Point mutations in an antibody Fv designed against a PspA-associated domain-containing protein

Target, a PspA-associated domain-containing protein from Bacillota (possibly a single domain of it): MIIRVLTEGQYRLDGNALAELDAMDDSLLDAVGAGDEQQFAERLRQVVELVQTRGKRIPDDELVESDLVIPAPDTTLEEARELFAGYPRNLR

Starting Fv: VH: EVQLVESGGGLVQPGGSLRLSCAASGFTFSDYFMNWVRQAPGKGLEWVGQIRSKAYSYTTHYAESVKGRFTISRDDSKNSLYLQMNSLKTEDTAVYYCARGYRPRGGIDYWGQGTTVTVSS VL: DIVMTQTPLSLSVTPGQPASISCKSSQSLDKIIFRPLLNWVLQKPGQSPQRLIYEVSNRASGVPDRFSGSGSGTDFTLKISRVEAEDVGVYYCMQSRGPPTFGQGTKLEIK

Backbone model:
Amino acid sequence: MIIRVLTEGQYRLDGNALAELDAMDDSLLDAVGAGDEQQFAERLRQVVELVQTRGKRIPDDELVESDLVIPAPDTTLEEARELFAGYPRNLR
Amino acid sequence: EVQLVESGGGLVQPGGSLRLSCAASGFTFSDYFMNWVRQAPGKGLEWVGQIRSKAYSYTTHYAESVKGRFTISRDDSKNSLYLQMNSLKTEDTAVYYCARGYRPRGGIDYWGQGTTVTVSS
Amino acid sequence: DIVMTQTPLSLSVTPGQPASISCKSSQSLDKIIFRPLLNWVLQKPGQSPQRLIYEVSNRASGVPDRFSGSGSGTDFTLKISRVEAEDVGVYYCMQSRGPPTFGQGTKLEIK
């Protein structure tokens, strides 16, 4: 699976790391629902860290279509709420 | 080419036991979660259980209707999935499908042809 | 367990006409990063099940573009823009957010 982290690049992520990411997705949803800025920022940081440490970086000069797009690591809760108001329409 | 071939079905009396096998080929078996799904005659699909990959310590999960009676196992060196069925009931009569999880959380992307289990006096 | 409810339970369709199948889940299947783990499975007469649509709207390999999936939250839809004779069978929705559960199935027949 090919994942783009906005502002950071593209990564190939497979196997068990995808299952961990899927569980973190639920935690991120909880943080957005709770309106907790600190929790959101921490969960987003953990998501990005997982992708960057467990994924294989795809060189920027390779033209590969992404399967998933993750917000930039510095995305705020407010920006995320606007971005995800129409989930899944906002995750292209 | 992904292939899943079930075997071991047959006729068994209530209270009896039966062991199903599934031979997998065309993919790295050890990287995938594997499922059993069944279909009673003239009925819909019912998920039976799942075994996770080695990276997830081969943990298993079962539908409530089979907990304590059915055991899922795998042998990655033989590319094989197993279902041990004990204390069989007439309601366990079904075609049993081997099914590959397309992601570690257990989506299903490929199905075998099925093997028939009949539990009858 | 997440209960999946399909409507209708049977369809009789004139060839070339559209068909639509509804699937409702007892809990939201929404996620933030991933698409909902909502799938459509087709079982043709005398055959084993086969994946038709995964993650709400992604067609499996070899599935014609006349099949489309949509939805979010608890409400999902499979559409066939023009039904053909080869489309006969039973359509199941399935969720895999938790332990996989299936809808009751919708039998599609040609009128």
């Amino acid at each position: 699976m090919i994942i783009r982290v906005l502002t950071e690049g593209q990564y190939r992520l497979d196997g068990n790391a995808l299952a961990e990411l899927d569980a973190m997705d639920d935690s991120l949803l909880d943080a957005v629902g709770a309106g907790d800025e600190q929790q959101f920022a921490e969960r987003l940081r953990q998501v990005v860290e997982l992708v960057q440490t467990r994924g294989k970086r795809i060189p920027d000069d390779e033209l590969v279509e992404s399967d998933l797009v993750i917000p930039a690591p510095d995305t705020t809760l407010e920006e995320a709420r606007e971005l995800f108001a129409g989930y899944p329409r906002n995750l292209r | 080419e992904v292939q899943l071939v079930e075997s071991g079905g047959g006729l068994v009396q209530p209270g009896g036991s039966l062991r199903l096998s599934c031979a997998a080929s065309g993919f790295t078996f050890s990287d995938y979660f594997m499922n059993w799904v069944r279909q009673a005659p003239g009925k819909g699909l019912e998920w039976v259980g799942q075994i996770r990959s080695k990276a997830y310590s081969y943990t298993t999960h079962y539908a409530e209707s089979v907990k304590g009676r059915f055991t899922i196992s795998r042998d990655d060196s033989k590319n094989s999935l197993y279902l041990q069925m004990n204390s069989l009931k007439t309601e366990d009569t079904a075609v049993y499908y081997c099914a590959r999880g397309y992601r570690p959380r257990g989506g299903i992307d490929y199905w075998g042809q099925g093997t028939t289990v009949t539990v009858s006096s | 367990d997440i209960v999946m409810t399909q409507t209708p339970l049977s369809l009789s369709v004139t060839p070339g006409q559209p068909a639509s199948i509804s699937c409702k889940s007892s809990q939201s299947l929404d996620k933030i990063i991933f698409r909902p783990l909502l799938n459509w499975v087709l079982q043709k007469p005398g055959q084993s099940p086969q994946r038709l649509i995964y993650e709400v709207s992604n067609r499996a390999s070899g599935v014609p573009d006349r099949f489309s999936g949509s939805g979010s939250g608890t409400d999902f839809t499979l559409k066939i823009s023009r039904v053909e004779a080869e489309d006969v069978g039973v359509y199941y929705c399935m969720q895999s957010r938790g332990p996989p559960t299936f809808g009751q199935g919708t039998k599609l027949e040609i009128k």

The site was a largely helical surface on which the acidic residues D22, D25 and D26 lay among hydrophobic ones, including L18, A19, L21, L28, L29, V47 and F84. Strand residues M1, L68 and I70 extended the hydrophobic area. Binder residues carry the prefix VH or VL, and residues without a prefix belong to the target. Numbering is sequential along each chain and follows no antibody scheme.

In the starting design, CDR-L1 laid VL K31, VL I32, VL I33 and VL F34 across this surface, and VL R97 in CDR-L3 paired with D26. CDR-H3 met A19 through VL-adjacent loop residue VH P104 and formed a salt bridge to D22 through VH R105, while CDR-H2 reached N16 and A19. All structures were predicted, and each effect reflects a computed assessment of the interface, not a measurement. Each mutant was compared with the baseline, meaning the best design up to that point.

(1) VH P104I left computed binding essentially unchanged. The proline, in CDR-H3, had rested against A19 alone. Isoleucine extended to L18 and D22 as well, and the neighbouring VH R105 gained a contact with M1. A wider aliphatic footprint thus brought no predicted advantage, and the starting design remained the baseline.

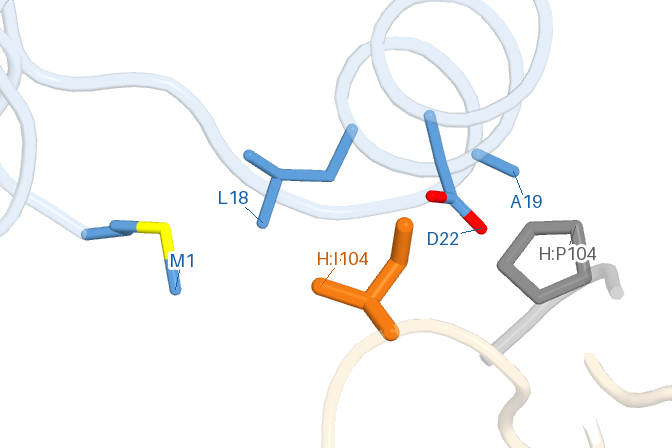
VH P104I near target M1, L18, A19 and D22, with the old binder overlaid on the new pose and the old side chain in gray, the new one in orange and target residues in blue. Dashes in these pictures mark polar contacts in a single prediction; the text follows the consensus of the predictions, so the two can differ.

(2) VH A55S made no appreciable difference to computed binding. The CDR-H2 alanine had lain against N16. Serine adds only a hydroxyl group, a modest change beside a polar target residue, but the mutant could not be placed reliably enough to tell what that group did. The alanine was kept.

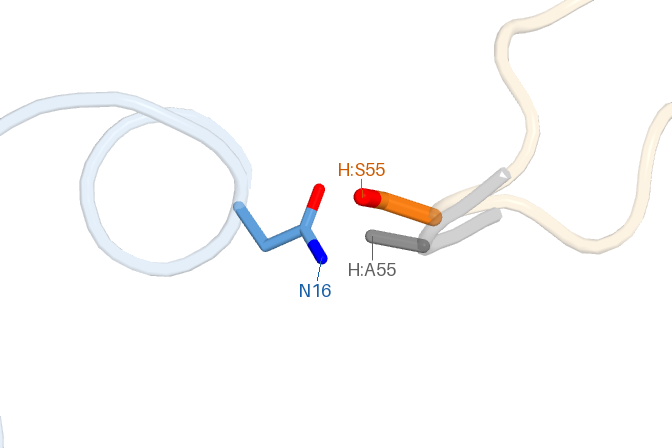
VH A55S beside target N16.

(3) With VL K31W, computed binding went down. This CDR-L1 lysine had formed salt bridges with D22 and D26, donated a hydrogen bond to the backbone of D22 and leaned on D25, while its own backbone bonded to Y87. The position of the tryptophan was uncertain. A bulky, neutral ring cannot form salt bridges, however, so the loss probably reflected the removal of a positive charge from the aspartate cluster. The mutation was discarded.

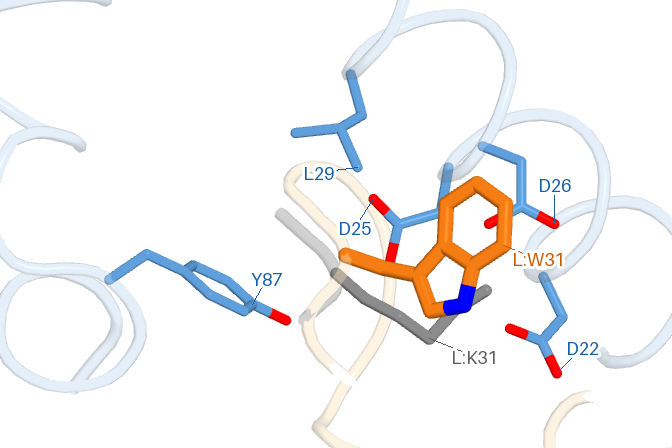
VL K31W, with the mutant overlaid on the earlier design's pose, among target D22, D25, D26, L29 and Y87.

(4) The VL F34P mutant was expected to be a weaker binder than the baseline. The phenylalanine, also in CDR-L1, had contacted M1, L18, L21, D22, D25 and L68, and its backbone had hydrogen-bonded to D25 and Y87. No dependable geometry emerged for the mutant. Proline offers much less hydrophobic surface, lacks a backbone amide hydrogen and restricts the loop, and any of these could have contributed. The baseline stayed as it was.

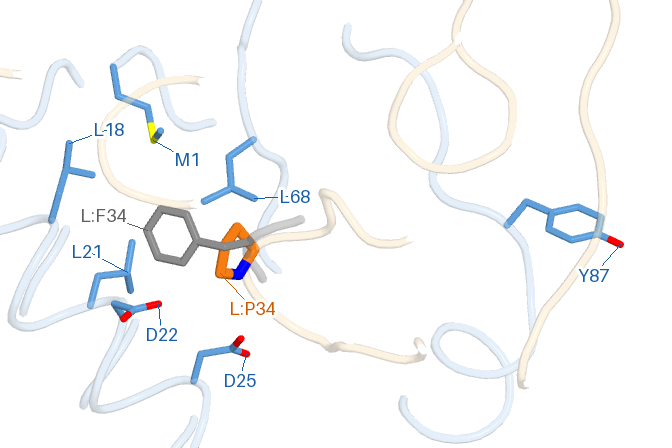
VL F34P with target M1, L18, L21, D22, D25, L68 and Y87.

(5) Computed binding went up with VL I32L. Both isomers sat against the hydrophobic patch formed by L28, L29 and F84, and both made a backbone hydrogen bond to D25. A backbone bond to Y87 was lost, so the contacts alone did not account for the gain. Leucine branches one carbon farther from the backbone than isoleucine, which may have let it fit the patch with less strain on CDR-L1. This mutant became the baseline.

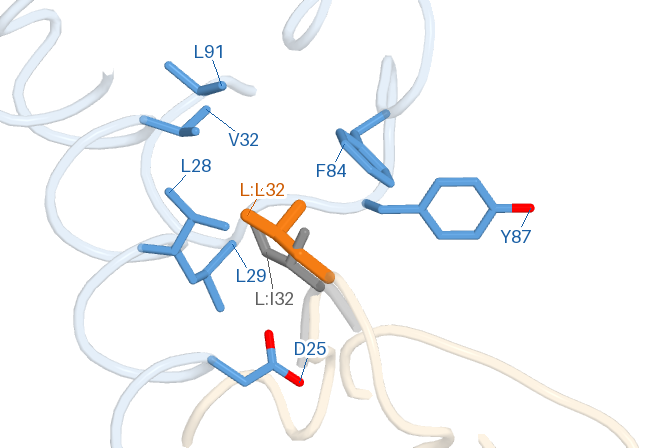
VL I32L with target D25, L28, L29, V32, F84, Y87 and L91.

(6) VL K31G sent computed binding sharply down. In the baseline, the lysine still bridged D22 and D26, bonded to the D22 backbone and lay along D25. The mutant's arrangement on the target could not be established. Like tryptophan, glycine removed the charge, but it also gave up all side-chain packing and may have loosened the loop. The lysine was retained.

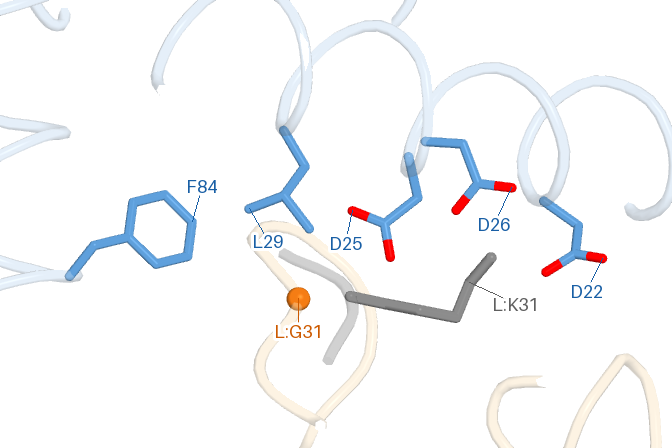
VL K31G near target D22, D25, D26, L29 and F84.

(7) The VL F34K mutant was expected to be a much weaker binder. In this baseline the ring lay against L21, D22, D25 and L68, with a backbone hydrogen bond to D25. The prediction did not settle where the lysine went. Although nearby aspartates might seem to invite a positive charge, the losses with both lysine and proline suggested that this position needed a large nonpolar group against the target leucines. The mutation was not carried forward.

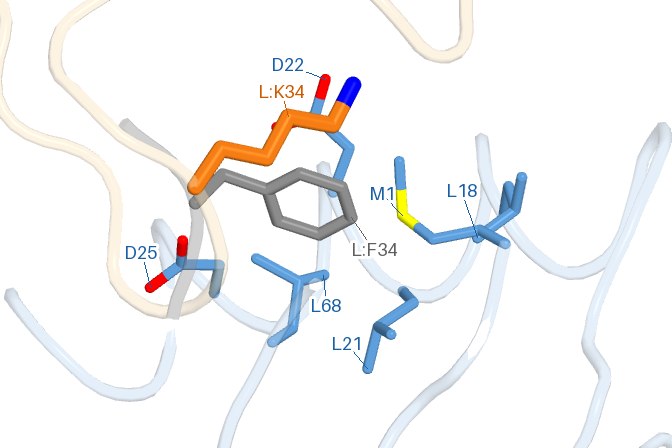
VL F34K, with the mutant overlaid on the earlier design's pose, among target M1, L18, L21, D22, D25 and L68.

(8) After VL L32P, computed binding fell steeply. The leucine had covered L28, L29 and F84 while its backbone bonded to D25. The mutant gave no trustworthy binding geometry, but proline cannot donate a backbone hydrogen bond, and its short ring probably could not span the patch. It may also have distorted CDR-L1. Leucine stayed in the baseline.

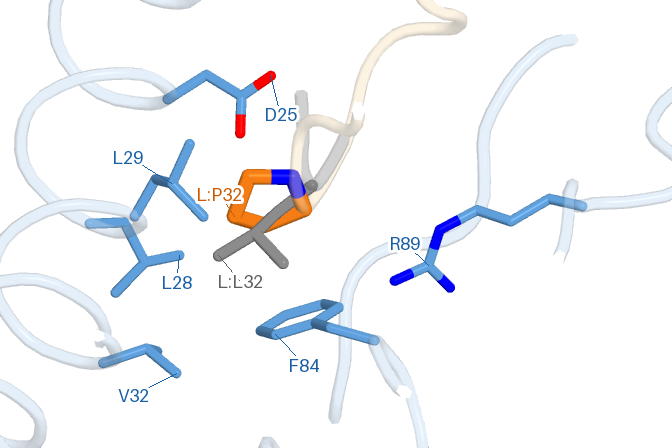
VL L32P with target D25, L28, L29, V32, F84 and R89.

(9) VH P104Y was expected to give a stronger binder. The proline contacted L18 in this baseline, as did the tyrosine that replaced it, but the Fv shifted on the target. In the new pose VL D30 met P88, and VL L32 gained a contact with Y87 and a hydrogen bond between its backbone and that of G86. The benefit may have come from the broad aromatic ring lying on the helix, from the repositioning of CDR-L1, or from both. The mutation joined VL I32L in the baseline.

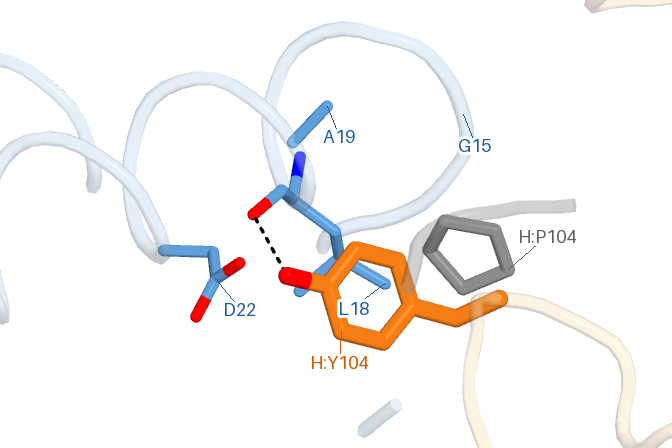
VH P104Y near target G15, L18, A19 and D22.

(10) With VH R103D, computed binding went up. This CDR-H3 arginine had made no consistent contact with the target, and the aspartate only grazed L18. Elsewhere, VL I33 gained L68 and VL F34 regained L18, while the contact of VL D30 with P88 and the bond from VL L32 to G86 disappeared. Direct contacts did not explain why an added negative charge helped near an acidic site. An indirect effect on the shape of CDR-H3 or the seating of CDR-L1 was plausible. The mutation was added to the baseline.

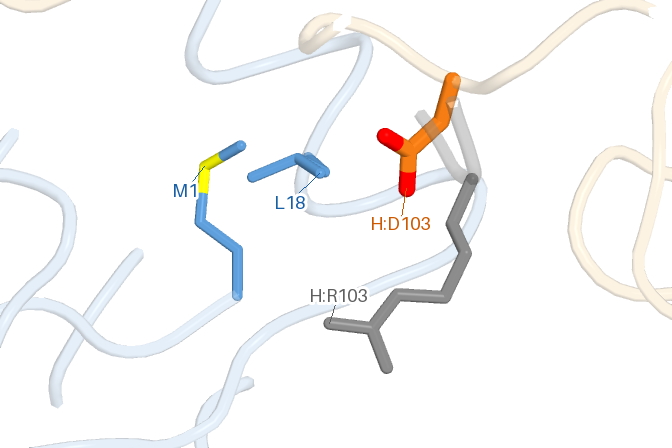
VH R103D with target M1 and L18.

(11) Computed binding dropped markedly with VH Y104G. The tyrosine had by now come to lie across L18, A19 and D22, whereas glycine made only glancing contact with A19. The Fv moved, and VL I33 lost its contact with L68. This suggested that the ring both supplied packing surface and helped hold the Fv in an orientation that suited CDR-L1. The baseline kept its tyrosine.

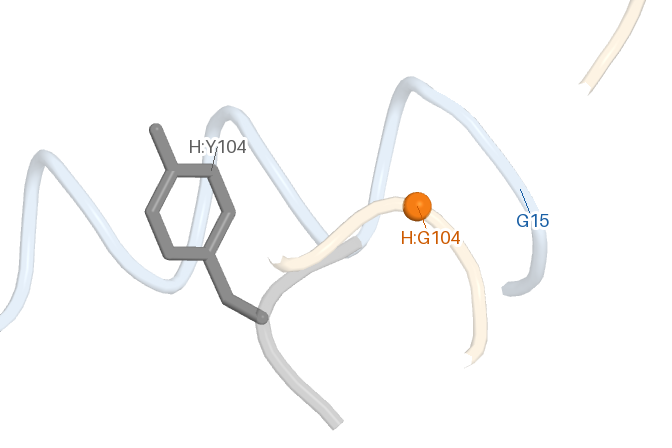
VH Y104G, with the old binder overlaid on the new pose, near target G15.

(12) VL L32I, which restored the starting residue, was expected to make a far weaker binder. Isoleucine preserved the backbone bond to D25 and the contacts with L28 and L29, but it did not reach F84, and VL F34 lost L18. Isoleucine had reached F84 in the starting design, so the fit of this side chain appeared to depend on the rest of the interface. Leucine was favored in both backgrounds and was retained.

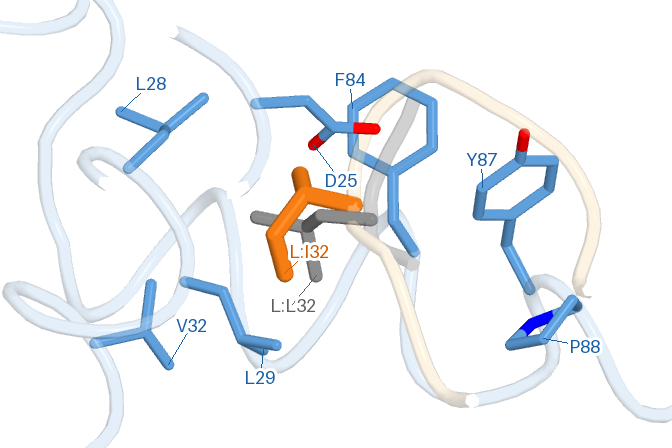
VL L32I among target D25, L28, L29, V32, F84, Y87 and P88.

(13) VL R97L brought a large fall in computed binding. The CDR-L3 arginine had formed a salt bridge with D26, and leucine found no lasting contact in its place. VL L32 picked up V32, while VL I33 lost L68. The missing charge pair was the likeliest cause, implying that VL K31 alone was not a sufficient partner for D26. The mutant was set aside.

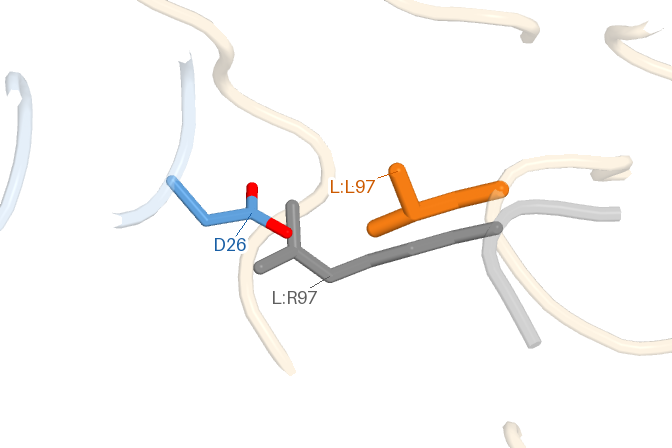
VL R97L beside target D26.

(14) The VH Y104T mutant was expected to be a weaker binder. Threonine scarcely reached A19, where tyrosine had spanned L18, A19 and D22. The pose changed, and VH Y56 lost its contact with G15. The loss was milder than with glycine, consistent with a need for bulk here. Yet isoleucine had touched the same target residues as tyrosine without benefit in the starting background, so the size or flat shape of the ring may also have mattered. Tyrosine was kept.

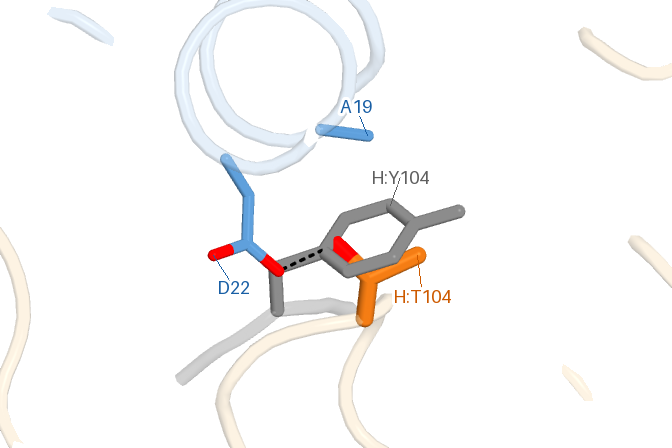
VH Y104T, with the old binder overlaid on the new pose, near target A19 and D22.

(15) Computed binding went down with VL I33T. The CDR-L1 isoleucine had nestled among L28, V47, L68 and I70, while touching D25 and bonding to it through the backbone. Threonine kept that bond, added a side-chain hydrogen bond to D25 and contacted L68, I70 and F84, but it gave up L28 and V47. VL L32 gained V32, whereas VL F34 lost both L18 and its backbone bond to D25. The new polar interaction apparently did not make up for a less well filled hydrophobic pocket and a disturbed neighbour. The baseline was unchanged.

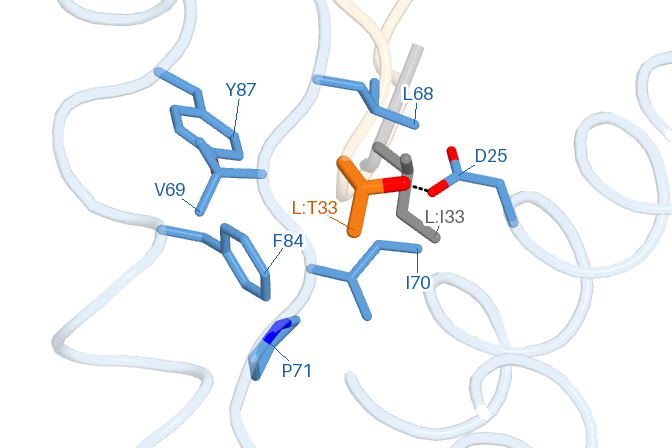
VL I33T with target D25, L68, V69, I70, P71, F84 and Y87.

(16) VH Y56T lowered computed binding. The CDR-H2 tyrosine had rested on G15 and A19, whereas threonine only brushed N16. Such small target residues leave a shallow surface that an aromatic ring can cover, and threonine was probably too short to do so. The mutation was not adopted.

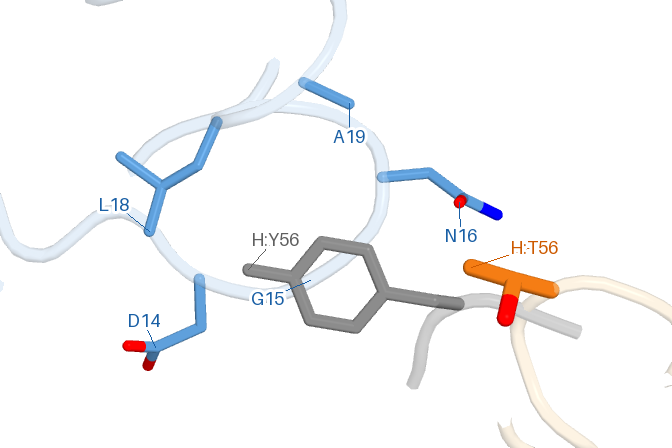
VH Y56T near target D14, G15, N16, L18 and A19.

The best design overall carried VL I32L + VH P104Y + VH R103D. It was expected to be a much stronger binder than the starting Fv, and its interface was predicted with moderate confidence.

Final Fv: VH: EVQLVESGGGLVQPGGSLRLSCAASGFTFSDYFMNWVRQAPGKGLEWVGQIRSKAYSYTTHYAESVKGRFTISRDDSKNSLYLQMNSLKTEDTAVYYCARGYDYRGGIDYWGQGTTVTVSS VL: DIVMTQTPLSLSVTPGQPASISCKSSQSLDKLIFRPLLNWVLQKPGQSPQRLIYEVSNRASGVPDRFSGSGSGTDFTLKISRVEAEDVGVYYCMQSRGPPTFGQGTKLEIK

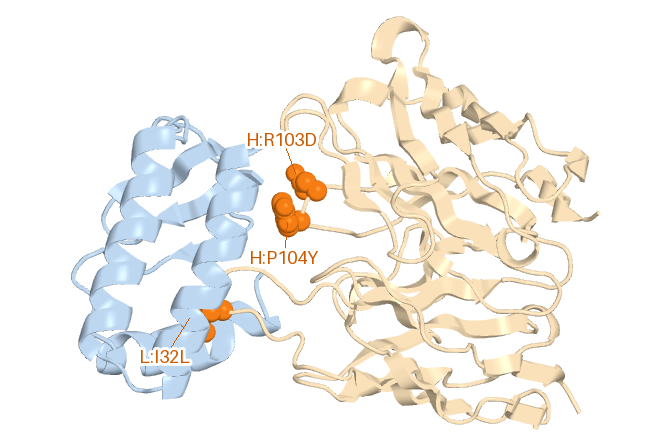
The whole final complex, with the target in pale blue, the binder in pale orange and the side chains that differ from the start as orange spheres.

Taken together, the predictions favored a binder that engaged the target's aspartates while covering the hydrophobic surface around them, with CDR-L1 carrying most of the interface. Positive side chains were preferred at VL 31, where lysine bridged D22 and D26, and at VL 97, where arginine paired with D26. The backbone of VL 32 to VL 34 hydrogen-bonded to D25, and their side chains did best when hydrophobic and closely fitted: leucine at VL 32 against L28, L29 and F84, isoleucine at VL 33 among L28, V47, L68 and I70, and phenylalanine at VL 34 over L18, L21 and L68. In the other chain, the predictions favored tyrosine at VH 104 across L18, A19 and D22, and tyrosine at VH 56 on G15 and A19. Aspartate was preferred to arginine at VH 103, probably for an indirect reason.

The changes to avoid, according to the same predictions, were removing the charge at VL 31 or VL 97, placing proline at VL 32 or VL 34, putting a polar or charged side chain at VL 33 or VL 34, and replacing the tyrosine at VH 56 or VH 104 with a small residue. At VL 32, hydrophobicity alone was not enough, as even the change from leucine to isoleucine lowered computed binding.